The starting design is a 120-residue nanobody modelled against a bacterial response regulator transcription factor. It sits on a patch of helix and loop, which it meets with CDR2, CDR3 and part of its framework.

Target: MQGLIRVVVVDDHLVTRQGIISLIQRNERIRVVGKGSAGDHVLALLAEHQPDILITDLIMPAQAADPKGVLFEPVSTLQKAMRLYPSLSIIVVSQEEDIQTIQSLAEIGVQGYLLKTDDFTAILDQAVEVIHLGATYFSPEVKQIIFSSPRLRRNEHLTERQLQVLRAVMRSPDASRAAIASSLQISKSTLQKHIRAIFTTLDVPNMESCLLKAMRMRLLTEDEGFGP

Starting nanobody: QVQLQESGGGLVQPGGSLRLSCAASGSISRILGMGWYRQDPGKGRELVALIFENGFAAYAGSVKGRFTISRDNAKNTVYLEMSSLKPEDTAVYYCNARALLSPTYERDFWGQGTQVTVSS

Predicted complex (target, then binder):
């Protein structure tokens, strides 16, 4: 891989923004190609530069021209960014510790979340490198919030009910469909409809393949190069 | 200063295994992360694997599932266990360590490189 990692940095605080830029550009594999200070700069800079990585704050004005106005809406904006730019990876660098905000951003697929309250400066450029290669990197507190949500351990968007069904099958692998349906307080035909929906969502043809894929994707256990 | 000593490279057949090691020595307050990069003729240097101080390890997609990075904090040593080696893994492998030299000063240190050659 020969090219530089092209990065856009958005943060409304000048000192923080310039500090992030200086820190990551000392890594010779990284080049900052654009910078901004408000929510309206995010999509504009992505359109102008089409970077590999966006590093963005969450707590900033929605518009640079109106710094006392409405705050940036990160979940909707970043979801749109990922729809428009499928190869983009997003790293959040923010003070925001709200559980629902972190879970929402993880659900839409941001690849990094580093808390400004941690000492992220020493490793931010290496986080950029590993995220560019397809990994994720989260501050320890953020990682714990993500692990507390079964949905967030899974990128396949199974519903909570589908997860309950999958877990019940795995807990009782020798049980009949009637016994599993009874344990979930649903009819056998309703169970079968849920199982078909799970197969469609995971793109698998049978229960054996389903369980193997679910285990590989960490829907039920950890098995990829994230953590021990 | 901090010095990195690499070992474990060599010639191996396709499908074979190697273990690289890299020991850091010198005036080190703390090692924030250690890793391996590689460079083959006609290409730029690329990240192979990193292990951070908190134990998180990350891998390039081309080596995931075949290579394992680990670290012995007592010896300030990082290891790369390479299995199922392919001709495409032929490269010079460089150890990297990011070390704190004081509470507010960190630097990257690099090994001299060790050649890995995968051919029959």
């Amino acid at each position: 891989m020969q090219g530089l990692i092209r990065v856009v940095v958005v943060d409304d605080h000048l000192v923080t923004r310039q500090g992030i830029i200086s820190l990551i550009q000392r890594n010779e594999r990284i080049r900052v190609v654009g910078k901004g200070s408000a929510g309206d700069h995010v999509l504009a800079l992505l359109a102008e530069h089409q970077p590999d990585i966006l590093i963005t704050d969450l707590i900033m004005p929605a518009q640079a021209a109106d710094p006392k106005g409405v705050l940036f809406e990160p979940v909707s904006t970043l979801q749109k960014a990922m729809r428009l730019y499928p190869s983009l990876s997003i790293i959040v660098v923010s003070q925001e510790e709200d559980i629902q905000t972190i879970q929402s951003l993880a659900e839409i697929g941001v690849q990094g979340y580093l808390l400004k309250t941690d000492d992220f400066t020493a490793i931010l450029d290496q986080a950029v490198e590993v995220i560019h290669l397809g990994a994720t990197y989260f501050s320890p507190e953020v990682k714990q919030i993500i692990f507390s949500s079964p949905r967030l351990r899974r990128n396949e968007h199974l519903t909570e009910r589908q997860l309950q069904v999958l877990r019940a099958v795995m807990r009782s692998p020798d049980a009949s469909r009637a016994a599993i349906a009874s344990s979930l307080q649903i009819s056998k035909s309703t169970l079968q409809k849920h199982i078909r929906a799970i197969f469609t969502t995971l793109d698998v043809p049978n229960m054996e393949s389903c369980l193997l894929k679910a285990m590989r994707m960490r829907l039920l256990t950890e098995d990829e190069g994230f953590g021990p | 200063q901090v010095q990195l000593q690499e070992s474990g490279g060599g010639l191996v057949q396709p499908g074979g295994s190697l273990r690289l090691s890299c020991a850091a020595s010198g005036s080190i307050s703390r090692i924030l992360g250690m890793g391996w990069y590689r460079q083959d003729p006609g290409k730029g240097r690329e990240l192979v694997a990193l292990i951070f101080e908190n134990g998180f390890a990350a891998y390039a997609g081309s080596v995931k599932g075949r290579f394992t990075i680990s670290r012995d904090n007592a010896k300030n040593t990082v290891y790369l266990e390479m299995s199922s080696l392919k001709p495409e893994d032929t490269a010079v492998y460089y150890c990297n360590a990011r070390a704190l030299l004081s509470p507010t000063y960190e630097r990257d240190f690099w090994g001299q490189g060790t050649q890995v050659t995968v051919s029959s």

Numbering runs sequentially along each chain and follows no antibody scheme. In CDR2, Leu50, Phe52, Phe56 and Ala58 together cover the target's Ile123, Gln126, Val130 and Tyr137. Framework residues Tyr37 and Leu47 meet target Glu129, while in CDR3, Arg98 and Glu106 form salt bridges with target Asp125 and Arg26, respectively.

All structures and effects here are computed, so each verdict rests on a prediction and none on an assay. Each mutant is built from and compared with the reference, the best design so far, which is initially the starting nanobody.

What does L32H/N54S, in CDR1 and CDR2, do?

Result: It is predicted to diminish binding sharply. In the reference, Leu32 only grazes target Ala122, and Asn54 only grazes target Tyr137, yet the mutant cannot be placed reliably on the target. Such light contacts do not explain so large a loss.

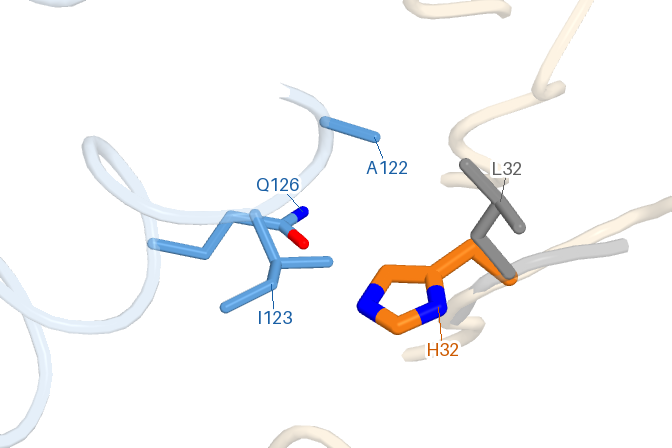
L32H is overlaid on the reference pose near target Ala122, Ile123 and Gln126, with the old side chain gray, the new one orange and target residues blue. Only one of the repeated predictions is pictured each time, with dashes for its possible hydrogen bonds; the description keeps to bonds found in a majority of the models.

How does F52V/N96Q, in CDR2 and CDR3, compare with the reference?

Result: It scores far below, with no dependable pose. The binder's Phe52 lies against target Ile123, Gln126, Val130 and Tyr137, whereas Asn96 hardly reaches target Gln126. Valine probably cannot cover the surface that the ring does, although the longer amide at 96 may also contribute.

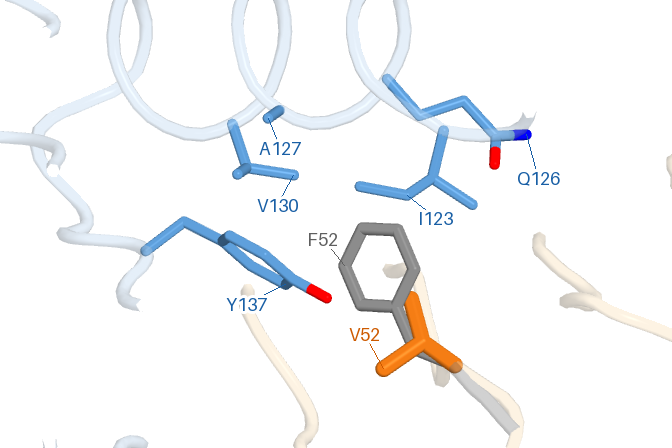
F52V is overlaid on the reference pose among target Ile123, Gln126, Val130 and Tyr137.

What is the effect of F52L/D108I?

Result: The predicted effect is strongly negative, and the binding position becomes uncertain. Leucine keeps position 52 hydrophobic but offers no flat face to target Ile123 and Tyr137, which suggests that shape matters. CDR3's Asp108 only brushes target Gln126, but removing its charge may share the blame.

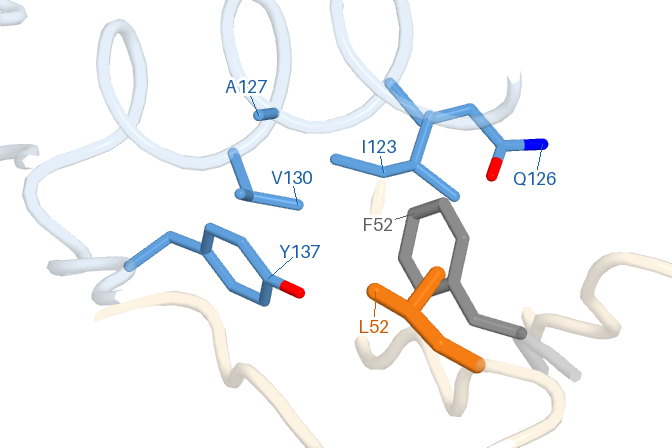
F52L is shown with target Ile123, Gln126, Val130 and Tyr137.

What happens when CDR3 carries R98E/R107K?

Result: The pair is predicted to be very harmful, leaving no convincing pose. Arg98 pairs with target Asp125, hydrogen-bonds to the backbone of target Ala122 and rests on target Gln126; Arg107 has no lasting contact. Glutamate at 98 would face another acid, a repulsion that probably outweighs any attraction to the target's nearby Arg26.

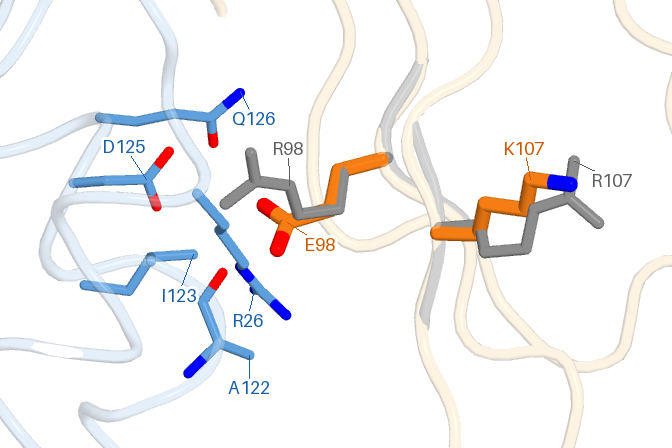
R98E/R107K is overlaid on the reference pose with target Arg26, Ala122, Asp125 and Gln126.

How does L32F/F52M fare?

Result: It scores far below the reference and finds no reliable placement. Phenylalanine adds bulk beside target Ala122, while flexible methionine replaces the ring lying on target Ile123 and Val130. Three non-aromatic replacements at 52 now point to a need for a ring, though each comes with a second mutation.

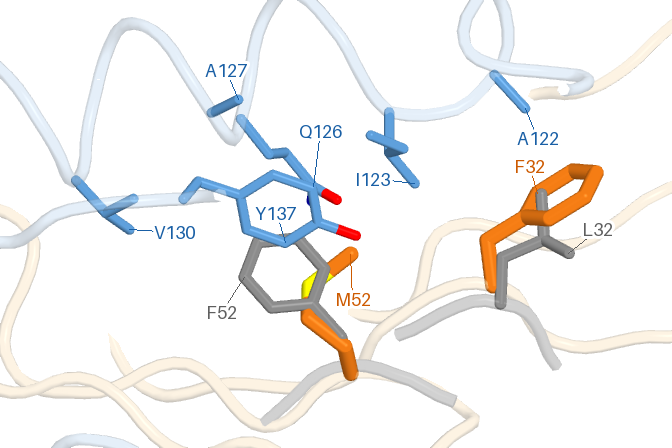
L32F/F52M is overlaid on the reference pose beside target Ala122, Ile123, Val130 and Tyr137.

What follows from F56A/E106D, in CDR2 and CDR3?

Result: This mutant is predicted to boost binding and becomes the reference. Ala56 gives up the contacts of Phe56 with target Tyr137 and Phe226. Asp106, though shorter than glutamate, keeps both the salt bridge to target Arg26 and the contact with target Ala122. The pose shifts, and binder Tyr37 leaves target Arg29. Smaller side chains may let the nanobody settle better, but neither mutation can be credited alone.

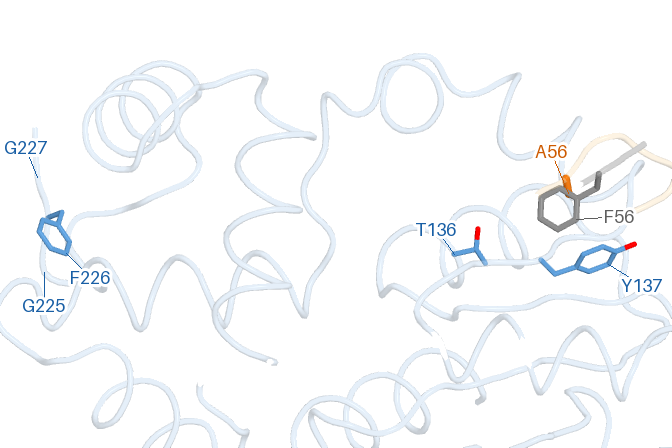
F56A is shown with target Thr136, Tyr137 and Phe226.

With Ala56 and Asp106 in place, what does L32V/F52H do?

Result: The predicted effect is strongly positive, and both mutations join the reference. His52 keeps a ring against target Ile123, gives up target Gln126, Val130 and Tyr137, and gains target Phe120 and a hydrogen bond to the backbone of target Asp119. Val32 keeps its contact with target Ala122 but, unlike leucine, not with Ile123.

The nanobody shifts again. Its Tyr37 hydrogen-bonds to target Gln126 in place of Glu129, Leu47 trades target Leu133 for Gln126 and Val130, and Leu50 leaves Val130. A ring that also hydrogen-bonds plausibly suits the exposed backbone of this target loop, though valine's share is unknown.

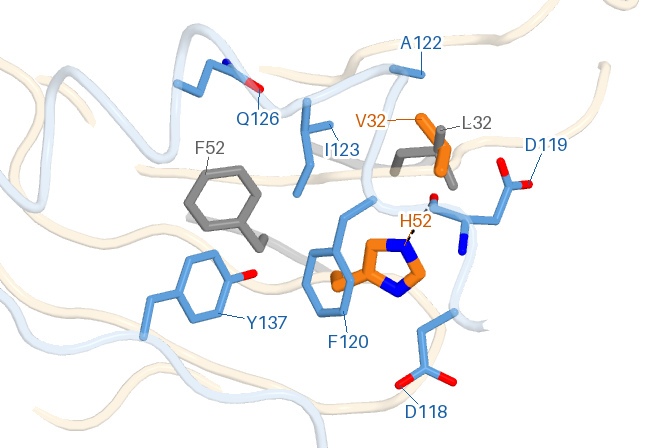
L32V/F52H is shown with target Asp119, Phe120, Ala122 and Ile123.

How does the design respond to R30K/N96I, in CDR1 and CDR3?

Result: The pair is predicted to diminish binding greatly, and no clear pose emerges. In the current reference, Arg30 forms a salt bridge with target Asp119, and Asn96 hydrogen-bonds to target Gln126. Isoleucine's side chain cannot make that bond, while lysine keeps the charge but alters its reach and geometry. Either could matter.

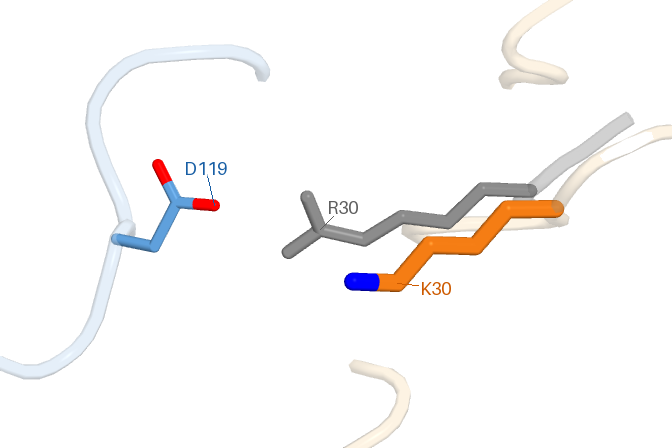
R30K is overlaid on the reference pose beside target Asp119.

Where does V32L/A56L stand?

Result: It scores far below the reference, without a trustworthy pose. Ala56 now nestles against target Phe120, Tyr137 and Pro140, and its backbone hydrogen-bonds to Tyr137. Leucine is probably too large for that space. Restoring Leu32 beside target Ala122 may also fit the shifted pose poorly.

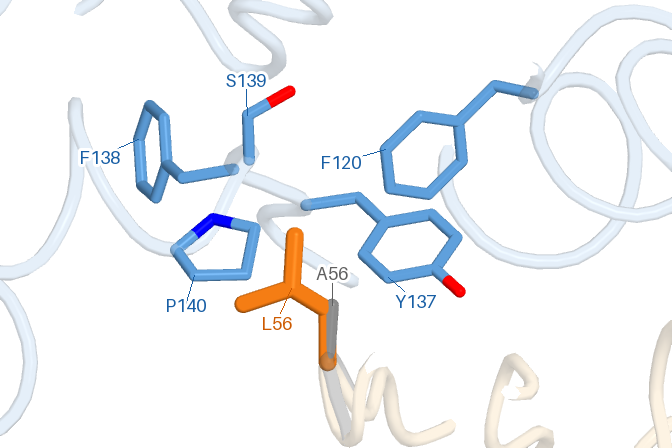
A56L is overlaid on the reference pose near target Phe120, Tyr137 and Pro140.

What comes of introducing two charges with L50K/N96D?

Result: The mutant is predicted to be severely harmful, and its placement is unresolved. CDR2's Leu50 sits against target Ile123, Gln126 and Tyr137, so lysine would likely bury a charge in largely nonpolar surroundings. Aspartate at 96 lacks asparagine's donor group, which may disrupt the hydrogen bond to target Gln126.

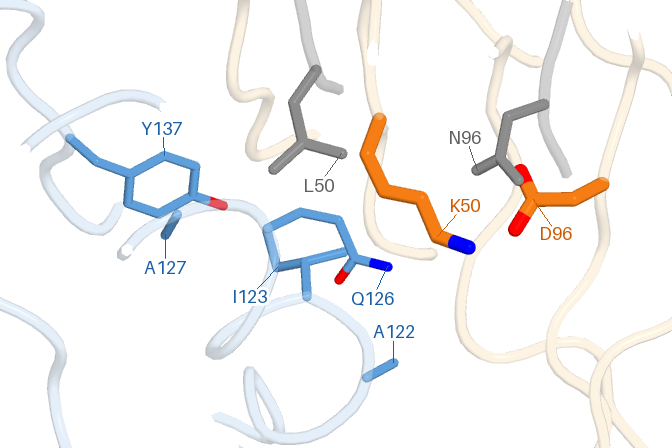
L50K/N96D is shown with target Ile123, Gln126 and Tyr137.

What does G33T/D106A, in CDR1 and CDR3, bring?

Result: The predicted effect is large and negative, with no settled pose. Alanine cannot keep the salt bridge between Asp106 and target Arg26. Gly33 just skims target Ile123, and a branched threonine may crowd that spot. The two possible costs cannot be separated.

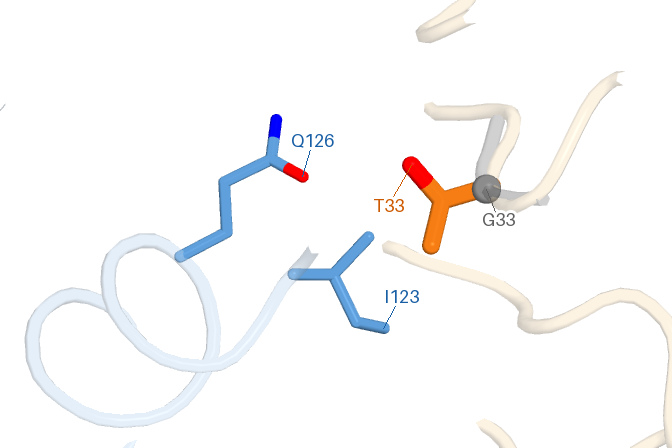
G33T is overlaid on the reference pose beside target Ile123 and Gln126.

How does H52L/A56F, both in CDR2, turn out?

Result: It is predicted to diminish binding steeply and cannot be positioned with confidence. Leucine removes the ring at 52 and its hydrogen bond to the backbone of target Asp119. Phenylalanine at 56, accommodated in the starting pose, probably overfills the space that alanine now occupies by target Phe120 and Pro140.

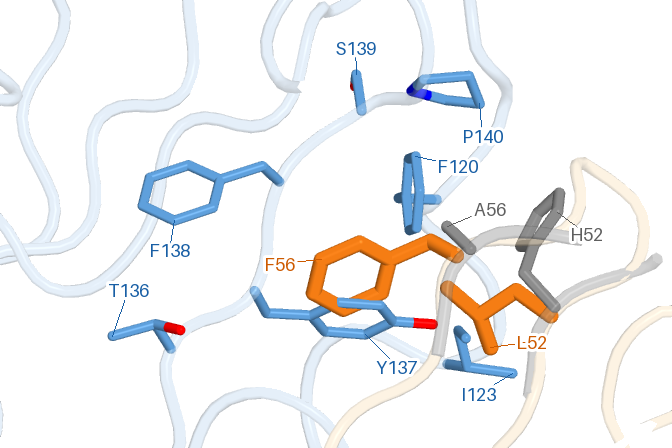
H52L/A56F is overlaid on the reference pose with target Phe120, Ile123, Tyr137 and Pro140.

What happens when CDR3 carries R98S/D108R?

Result: The pair is predicted to be harmless, scoring about level with the reference, which stays unchanged. Ser98 makes only glancing contacts, but Arg108 takes over most of Arg98's role: the salt bridge to target Asp125, the hydrogen bond to the backbone of target Ala122 and the packing against target Gln126. Elsewhere, Tyr37 gains a hydrogen bond to target Glu129 as Leu47 loses touch with it, and His52 gains one to the backbone of target Asp118. The arginine apparently can serve from either position.

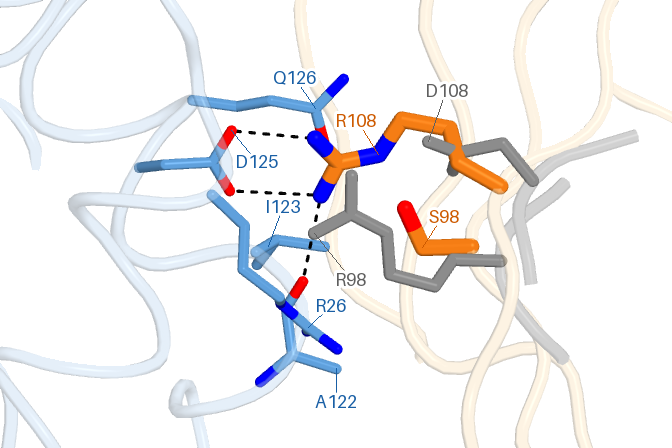
R98S/D108R is shown with target Arg26, Ala122, Asp125 and Gln126.

What is the effect of L50A/I51G in CDR2?

Result: It scores far below the reference and has no well-defined pose. Alanine is probably too short to replace Leu50 against target Ile123, Gln126 and Tyr137. Ile51 scarcely meets target Tyr137, so any cost of glycine there more likely comes from loosening the nanobody's own structure.

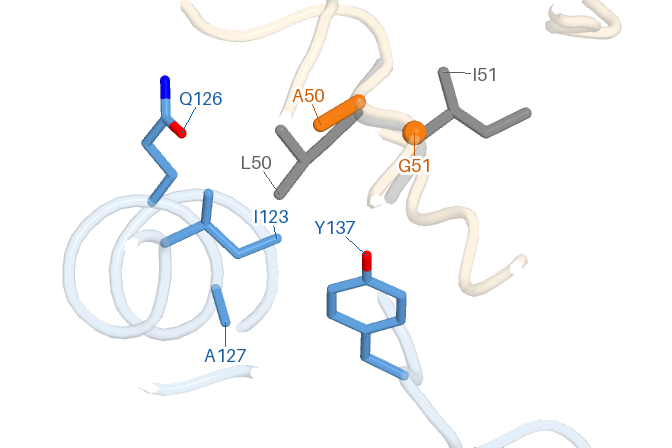
L50A/I51G is overlaid on the reference pose near target Ile123, Gln126 and Tyr137.

The best design overall carries L32V/F52H/F56A/E106D. It scores far above the starting nanobody, and its interface is predicted with confidence.

Final nanobody: QVQLQESGGGLVQPGGSLRLSCAASGSISRIVGMGWYRQDPGKGRELVALIHENGAAAYAGSVKGRFTISRDNAKNTVYLEMSSLKPEDTAVYYCNARALLSPTYDRDFWGQGTQVTVSS

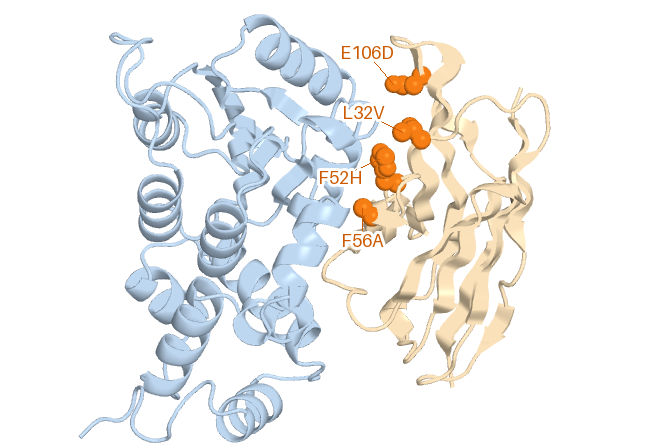
The final complex is shown with the target pale blue, the binder pale orange and the side chains of L32V/F52H/F56A/E106D as orange spheres.

Because every mutation comes with a partner, preferences at single positions are inferences. The predictions favor a closely fitted CDR2: a full-sized hydrophobic side chain at 50 against target Ile123 and Tyr137, a hydrogen-bonding ring at 52 by target Asp119 and Phe120, and a small residue at 56 beside target Pro140. Compact Val32 and Gly33 flank this core, while the binder's Tyr37 and Asn96 hydrogen-bond to target Gln126, and its Leu47 and Ala58 cover target Val130.

Around the core, the predictions favor three charge pairs: Arg30 with target Asp119, an acid at 106 with target Arg26, and an arginine at 98 or 108 with target Asp125. They disfavor non-aromatic side chains at 52, added bulk at 32, 33 or 56, a charged or shortened residue at 50, replacement of Asn96, an acid at 98 and loss of the acid at 106.